The target was the abortive phage infection protein from Lactobacillus crispatus.

Target sequence: MREININDRTSSIYHYVSTYQNIPIWVIIDHLDFGGLYHFIKELPDQILNKIASDLTPFFFDNNGITLGQRFTPTIMLSFMKNILEIRNVCAHNKRLIEFNCHADAKYLSELHDQYSITASEDRKSFYNTFIIMQCFLSKTEFCILNNTLRKRFKNLNNDLNTISINDIFLKMGFPENWQLRSPLPQ

Starting minibinder sequence: MSFFFRLFDILIDIIEDFEDDEELVRSLYEKARPLFESYYDKNGGDEEVLELFEEFEERFRRKFG

Predicted structure:
């Protein structure tokens, strides 16, 4: 049985995941210049930012059945958008996702993070953390397609792995163990 | 529906919701127009983007000239 270090074996796996994650599904979150949208929104007056944050809460309700309420502030919204932009840019440039972490933690929002067993004291920079906060910005249809596509690709990747576990990859990306087999949320 | 479309639907509603504050809404419009023009140029041929921008422009013009 071949014994290679995780960096050697994961380089082609990283390329596969990064390259094929950019095919049609990641275009869903590529909102015609998401970086421009973030920079536009962050410069808006507070009154307008509050309205935007408030009117975005139906996305998460549609995806999860939970109302975010007034605690989904512009500060939290902007922290989420910044991390989503960083991940989108990695995907759009065919860069490796597996080892990527955002620059800063997404702000803690108990209504969202507690659903995924993520506490305020935990790191919120991972791909998985950024994936779950996309529910605030994607329609139910868009997020369902993204979620199902990710699960399918990780199942296929798991079938191709020989000497490393899919859970080694999930650990690096912040996913729970055996995430590809778990029931989608909400239950 | 993309976040871009949801955002600009919200901005159109803001024109109506903040009609008493012309300075605020005019500032929003001036910031939004070049962003939309950039999006349209990068993604030309998308009739839904054009229609959304035309609605945004019409709502602003009707309220504030």
């Amino acid at each position: 049985m071949r014994e290679i270090n995780i960096n050697d074996r994961t380089s082609s796996i990283y390329h596969y995941v990064s390259t094929y994650q950019n095919i049609p599904i990641w275009v869903i979150i590529d909102h015609l210049d998401f970086g421009g949208l973030y920079h536009f929104i962050k410069e808006l007056p507070d009154q307008i930012l509050n309205k935007i944050a408030s009117d975005l809460t139906p996305f998460f309700f549609d995806n999860n059945g939970i109302t975010l309420g007034q605690r989904f502030t512009p500060t939290i919204m902007l922290s989420f958008m910044k991390n989503i932009l960083e991940i989108r840019n990695v995907c759009a440039h065919n860069k490796r996702l597996i080892e990527f972490n955002c620059h800063a933690d997404a702000k803690y929002l108990s209504e969202l993070h507690d659903q995924y067993s993520i506490t305020a004291s935990e790191d919120r920079k991972s791909f998985y953390n950024t994936f779950i906060i996309m529910q605030c910005f994607l329609s139910k249809t868009e997020f369902c397609i993204l979620n199902n596509t990710l699960r399918k690709r990780f199942k296929n990747l798991n079938n191709d792995l020989n000497t490393i576990s899919i859970n080694d990859i999930f650990l690096k990306m912040g996913f729970p163990e055996n995430w590809q087999l778990r029931s989608p949320l909400p239950q | 529906m993309s976040f871009f479309f949801r955002l600009f639907d919200i901005l159109i509603d803001i024109i109506e919701d903040f009609e008493d504050d012309e300075e605020l809404v005019r500032s929003l419009y001036e910031k939004a127009r070049p962003l939309f023009e950039s999006y349209y140029d990068k993604n030309g041929g998308d009739e839904e983007v054009l229609e959304l921008f035309e609605e945004f422009e019409e709502r602003f013009r009707r309220k504030f000239g």

All structures and binding outcomes here were computed, with no experiment to back them.

Round 1 tried F4L, D17N and L24M on the starting binder, the first baseline. The predicted outcome was a loss of binding. L4 only grazed target L37, which F4 had packed against, and M24 kept target I48 but lost P45. Neutral N17 gave up the salt bridge to target K51, although binder D13 took it over. Thinner packing may have contributed, and the changes were dropped.

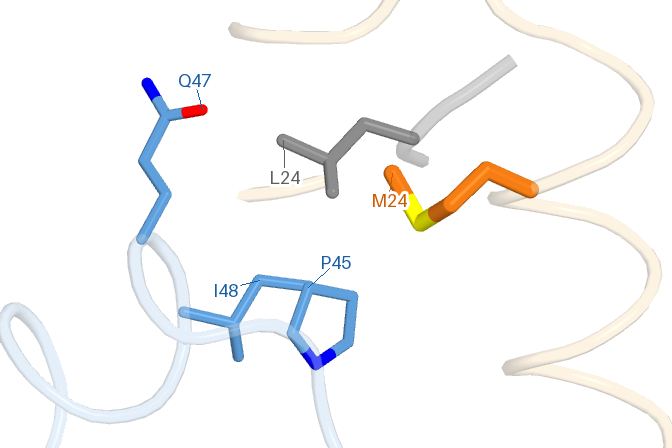
L24M beside target P45, Q47 and I48, with the old side chain gray, the new one orange and target residues blue. Only one of the repeated predictions is pictured each time, with dashes for its possible hydrogen bonds; only those that persist from model to model count as bonds in the text.

In round 2, the variant with K31V, A32G and N43W was predicted to bind less tightly than the baseline. V31 still lay against target F40, but G32 nearly lost that contact, and position 43 had no lasting contact before or after. Glycine removes a methyl group and tends to loosen a helix, either of which could have outweighed new contacts elsewhere with target L37 and E142.

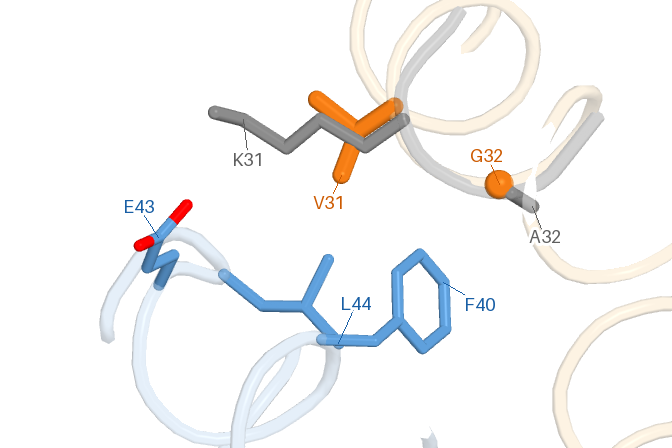
K31V and A32G with target F40, E43 and L44.

Round 3 tested Y39R, which roughly matched the baseline in predicted binding. In the second helix, Y39 had hydrogen-bonded to the backbone of target H31, whereas R39 merely brushed target D33. Binder M1 gained a backbone hydrogen bond to target E142. The tyrosine's bond appeared dispensable, but the change was not kept.

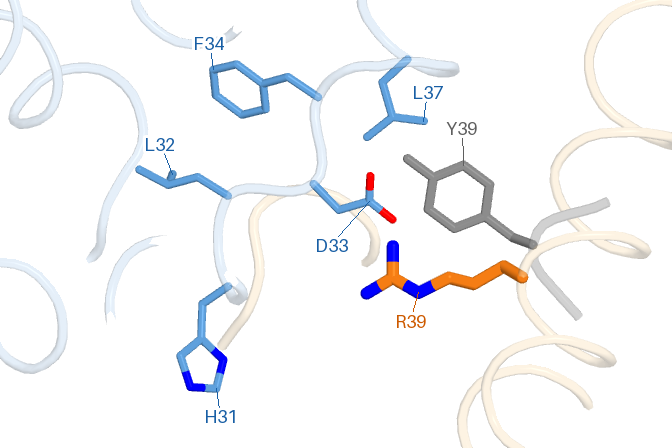
Y39R with target H31, L32, D33, F34 and L37.

With A32V in place in round 4, predicted binding rose. Both residues packed against target F40 from the second helix, and the larger valine probably covered the ring better. Elsewhere, binder R6 gained a hydrogen bond to the backbone of target F137, packing with L138 and a salt bridge to E142, while binder L35 lost target G36. This variant became the baseline.

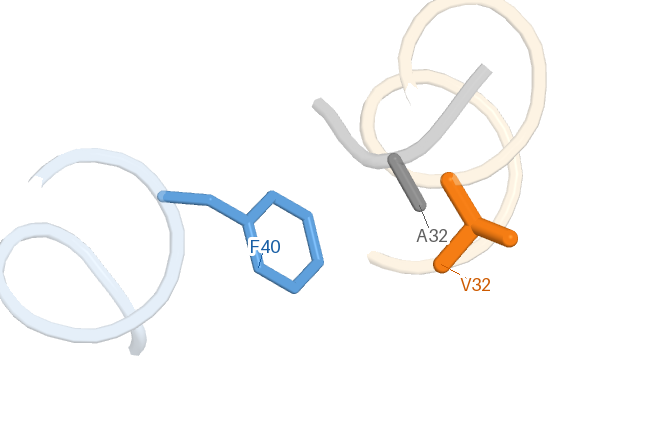
A32V with target F40.

For round 5, the model suggested that D17E, Y29R and E58R together enhanced recognition of the target. E17, in the first helix, kept the salt bridge to target K51 and also packed against that lysine, plausibly through its extra methylene. Binder positions 29 and 58 stayed clear of the target, though the arginines could have acted through overall charge or the fold. No single change could be credited, and all three were carried forward.

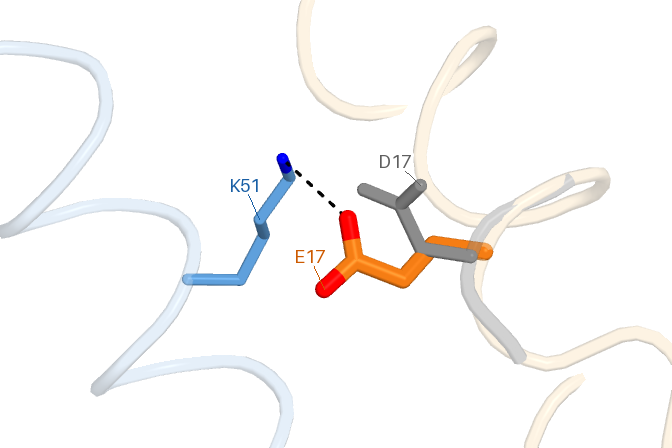
D17E with target K51.

In round 6, I14L weakened predicted binding. I14 had rested on target I48 and K51 from the first helix, but L14 reached only K51. The two residues are the same size, so the site apparently favored the branching of isoleucine. Relief of the like-charge contact between binder D13 and target D55 did not compensate, and I14 stayed.

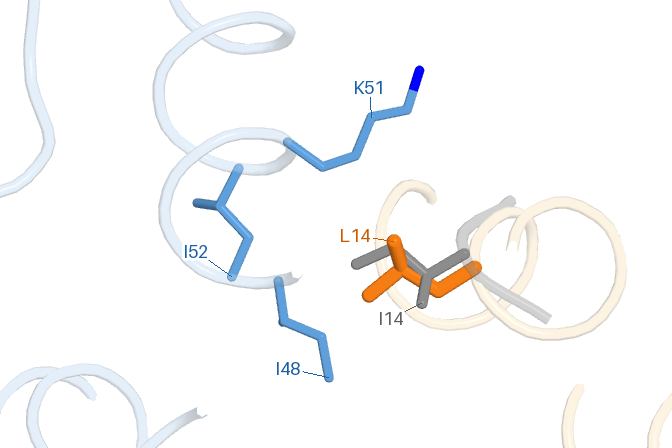
I14L with target I48, K51 and I52.

Round 7 combined L11D, L24A and K31R, and the predicted outcome was a large loss of binding. The variant could not be placed reliably on the target, so its contacts were unknown. In the baseline, binder L11 and K31 had lain against target F40, and binder L24 against target P45, Q47 and I48. Putting a carboxylate against the ring and shortening L24 were both plausible causes.

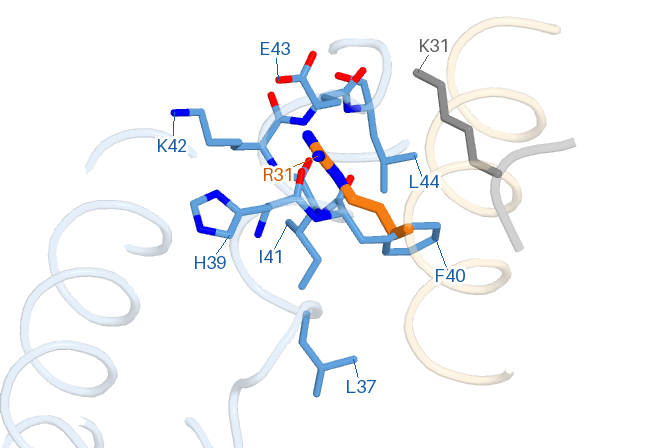
K31R, overlaid on the earlier design's pose, with target L37 and H39 through L44.

In round 8, the complex carrying R6M, L7V and I10R, all in the first helix, was predicted to be less tight than the baseline. M6 traded the arginine's contacts with target F59, F137 and E142 for packing on D55 and L56. L7 had packed on target F40, I41 and I52, whereas V7 hardly reached the surface. R10 left target I52 and L56 and formed a salt bridge with D55, but also came close to the positive K51. The new ion pair seemed a poor exchange for hydrophobic packing.

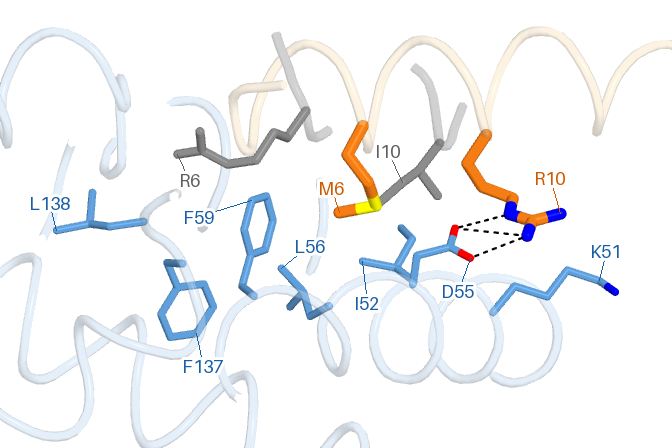
R6M and I10R with target K51, I52, D55, L56, F59, F137 and L138.

Round 9 tested I10P, L28F and V32L, a set that fell far short of the baseline in predicted binding. No trustworthy complex emerged. I10 had packed on target I52, D55 and L56, and proline there could have disrupted the first helix. The larger F28 and L32 might also have crowded target I48 and F40, where their predecessors had rested.

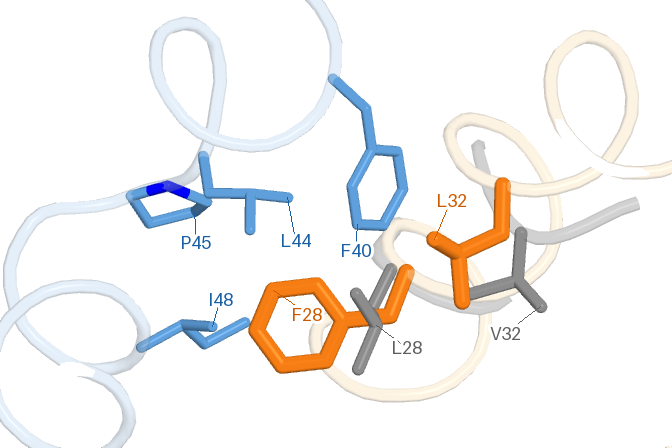
L28F and V32L, overlaid on the earlier design's pose, with target F40, L44, P45 and I48.

With K31F in place in round 10, predicted binding fell sharply. F31 kept the lysine's contact with target F40 and added L44, but neighboring binder V32 lost its hold on F40. The rigid ring may have displaced valine where a flexible lysine had left it room, though the contacts only partly explained so large a drop.

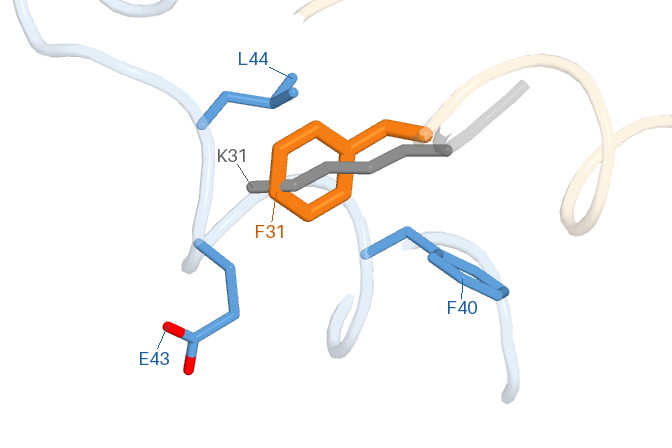
K31F with target F40, E43 and L44.

For round 11, the model suggested that F4V, F18K and L35G greatly hindered recognition. V4 still met target L37, but K18 scarcely reached target Q47, which F18 had packed against. G35 largely gave up the leucine's packing on target L37 and F40. Binder L11 also lost F40, and binder R6 its salt bridge to target E142. Stripping hydrophobic bulk from both helices probably loosened the interface broadly.

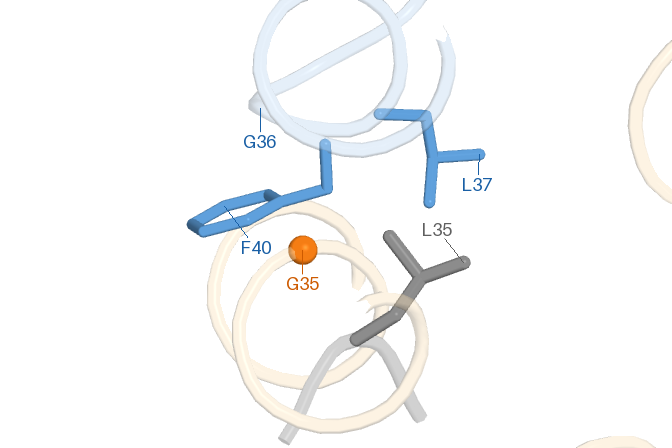
L35G with target G36, L37 and F40.

In round 12, S2F, R6K and Y39Q left predicted binding about unchanged. Near the binder's N-terminus, F2 replaced a backbone hydrogen bond to target E142 with packing on S139 and E142. K6 kept target F59 but lost the arginine's polar links to F137 and E142, and position 39 remained marginal. Either those links mattered little or the new packing offset them. The baseline was retained.

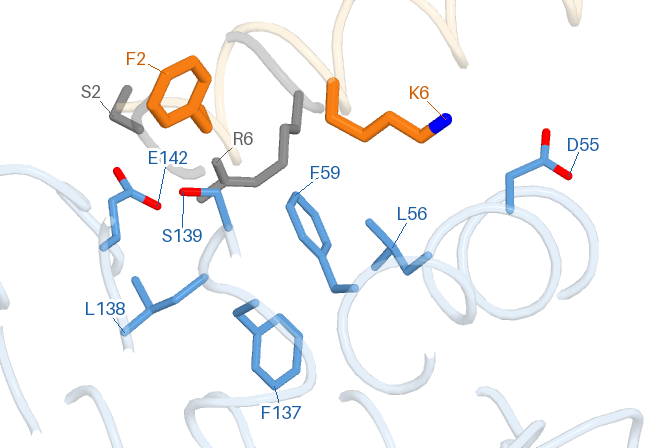
R6K and S2F with target D55, L56, F59, F137, L138, S139 and E142.

Round 13 introduced E17L, L24Q and Y39F, and the predicted outcome was a severe loss of binding. The binder's position on the target was too uncertain to read contacts. L17 could not form the glutamate's salt bridge to target K51, and Q24 put a polar group where leucine had covered target P45, Q47 and I48. These were likelier causes than the change at 39, a position that had tolerated other residues.

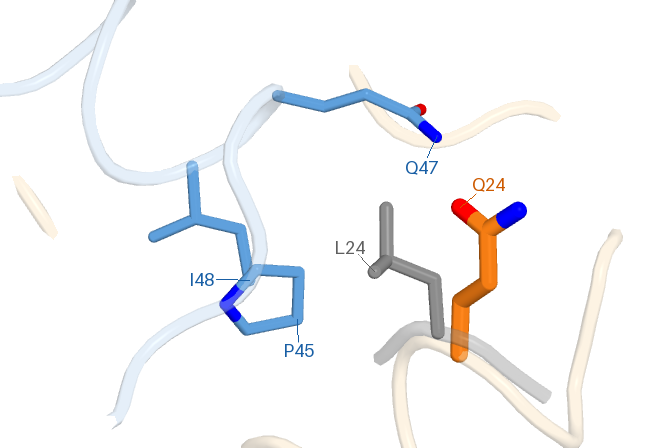
L24Q, overlaid on the earlier design's pose, with target P45, Q47 and I48.

In round 14, the F3I variant was predicted to bind far less tightly than the baseline. From the start of the first helix, F3 had filled a hydrophobic pocket of target F34, L37, I41, L56, M81 and F137. I3 reached only F34 and F137, and new packing of binder L7 on target L37 did not make up for it. As a lone change, this pointed to a need for the size and shape of the ring.

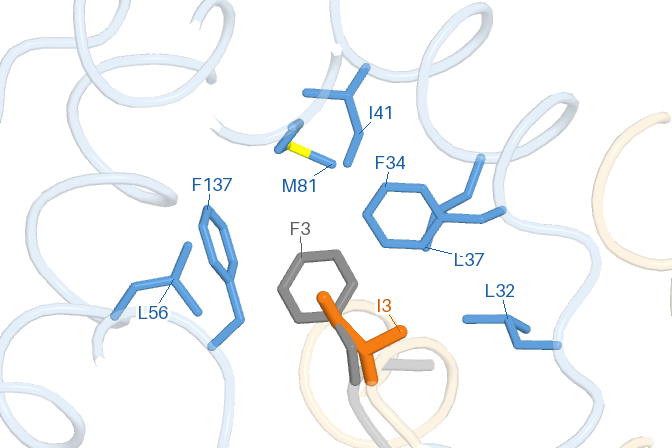
F3I with target L32, F34, L37, I41, L56, M81 and F137.

Round 15 tested F4Y, L52I and E55R, which together outperformed the baseline in predicted binding. Y4 packed on target L37 as F4 had, and binder positions 52 and 55, in the third helix, had no lasting target contact before or after. The contacts did not explain the gain. All three changes entered the baseline.

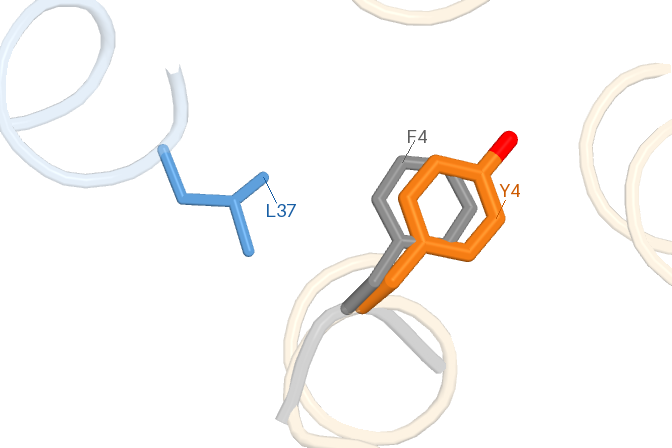
F4Y with target L37.

With F3V, R6N and L24P in place in round 16, predicted binding fell steeply. The model found no dependable arrangement for the complex. Valine was smaller still than the isoleucine tried in the pocket around F3, and N6 shortened the side chain that had rested on target F59. Proline replaced the leucine covering target P45, Q47 and I48 and may have distorted the second helix.

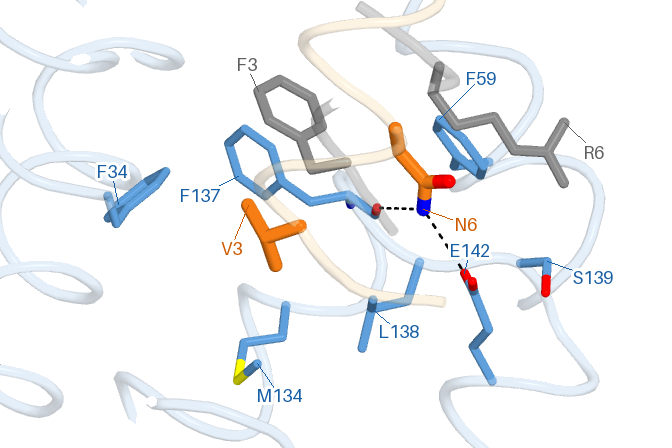
F3V and R6N with target F34, F59, M134, F137, L138, S139 and E142.

For round 17, the model suggested that R6L, L11F and D21R strongly hindered recognition. The variant had no reliable placement on the target. In the baseline, R6 had packed on target F59 and L11 on target F40, while the loop residue D21 only skimmed target Q47. A bulkier F11 might have crowded F40, but the three effects could not be separated.

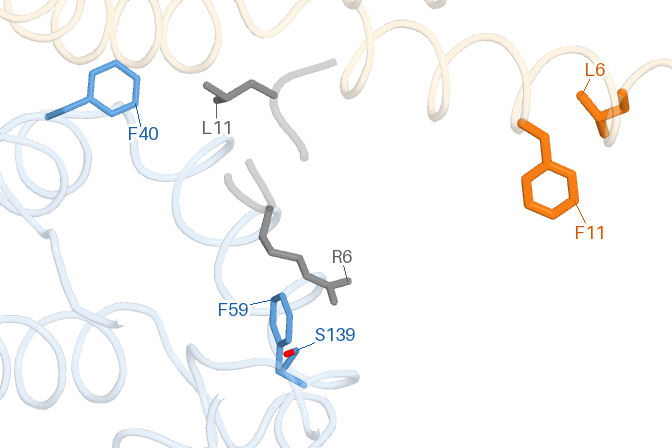
L11F and R6L, overlaid on the earlier design's pose, with target F40, F59 and S139.

The best design overall was the round 15 variant, predicted to bind far better than the start. It carried F4Y, D17E, Y29R, A32V, L52I, E55R and E58R, and its interface was modelled with confidence.

Final sequence: MSFYFRLFDILIDIIEEFEDDEELVRSLREKVRPLFESYYDKNGGDEEVLEIFERFERRFRRKFG

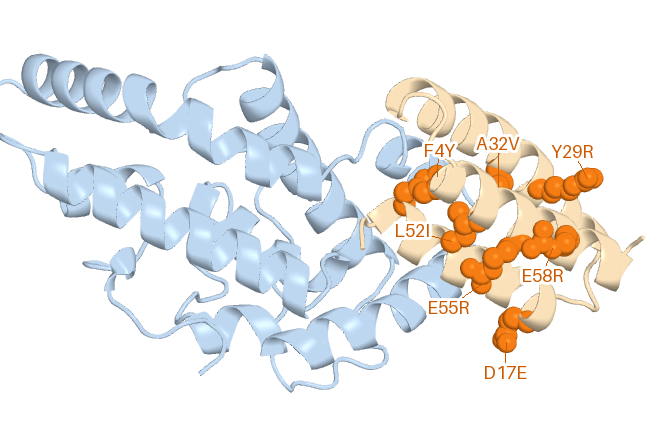
The whole final complex, with the target pale blue, the binder pale orange and side chains that differ from the start as orange spheres.

The predictions favored a closely fitted hydrophobic face spanning the binder's first two helices. Single changes gave the clearest support: phenylalanine at binder position 3 for the pocket lined by target F34, L37, I41, L56, M81 and F137, isoleucine at 14 against target I48, and valine at 32 beside the flexible K31 on target F40.

Combined changes pointed, less firmly, to leucines at binder positions 7, 11 and 35 around target F40, isoleucine at 10 on target I52 and L56, and leucines at 24 and 28 on target I48. They also favored aromatic residues at binder positions 4 and 18, by target L37 and Q47, and a long basic side chain at 6, by target F59. Glutamate at 17 appeared to suit target K51, though only its packing, and not the salt bridge, persisted in the final model. Binder position 39 was comparatively tolerant.

The predictions disfavored shrinking F3 or placing a ring at binder position 31. Designs that put glycine, proline or charged groups in place of the hydrophobic contact residues also fared poorly, although those changes always came with others.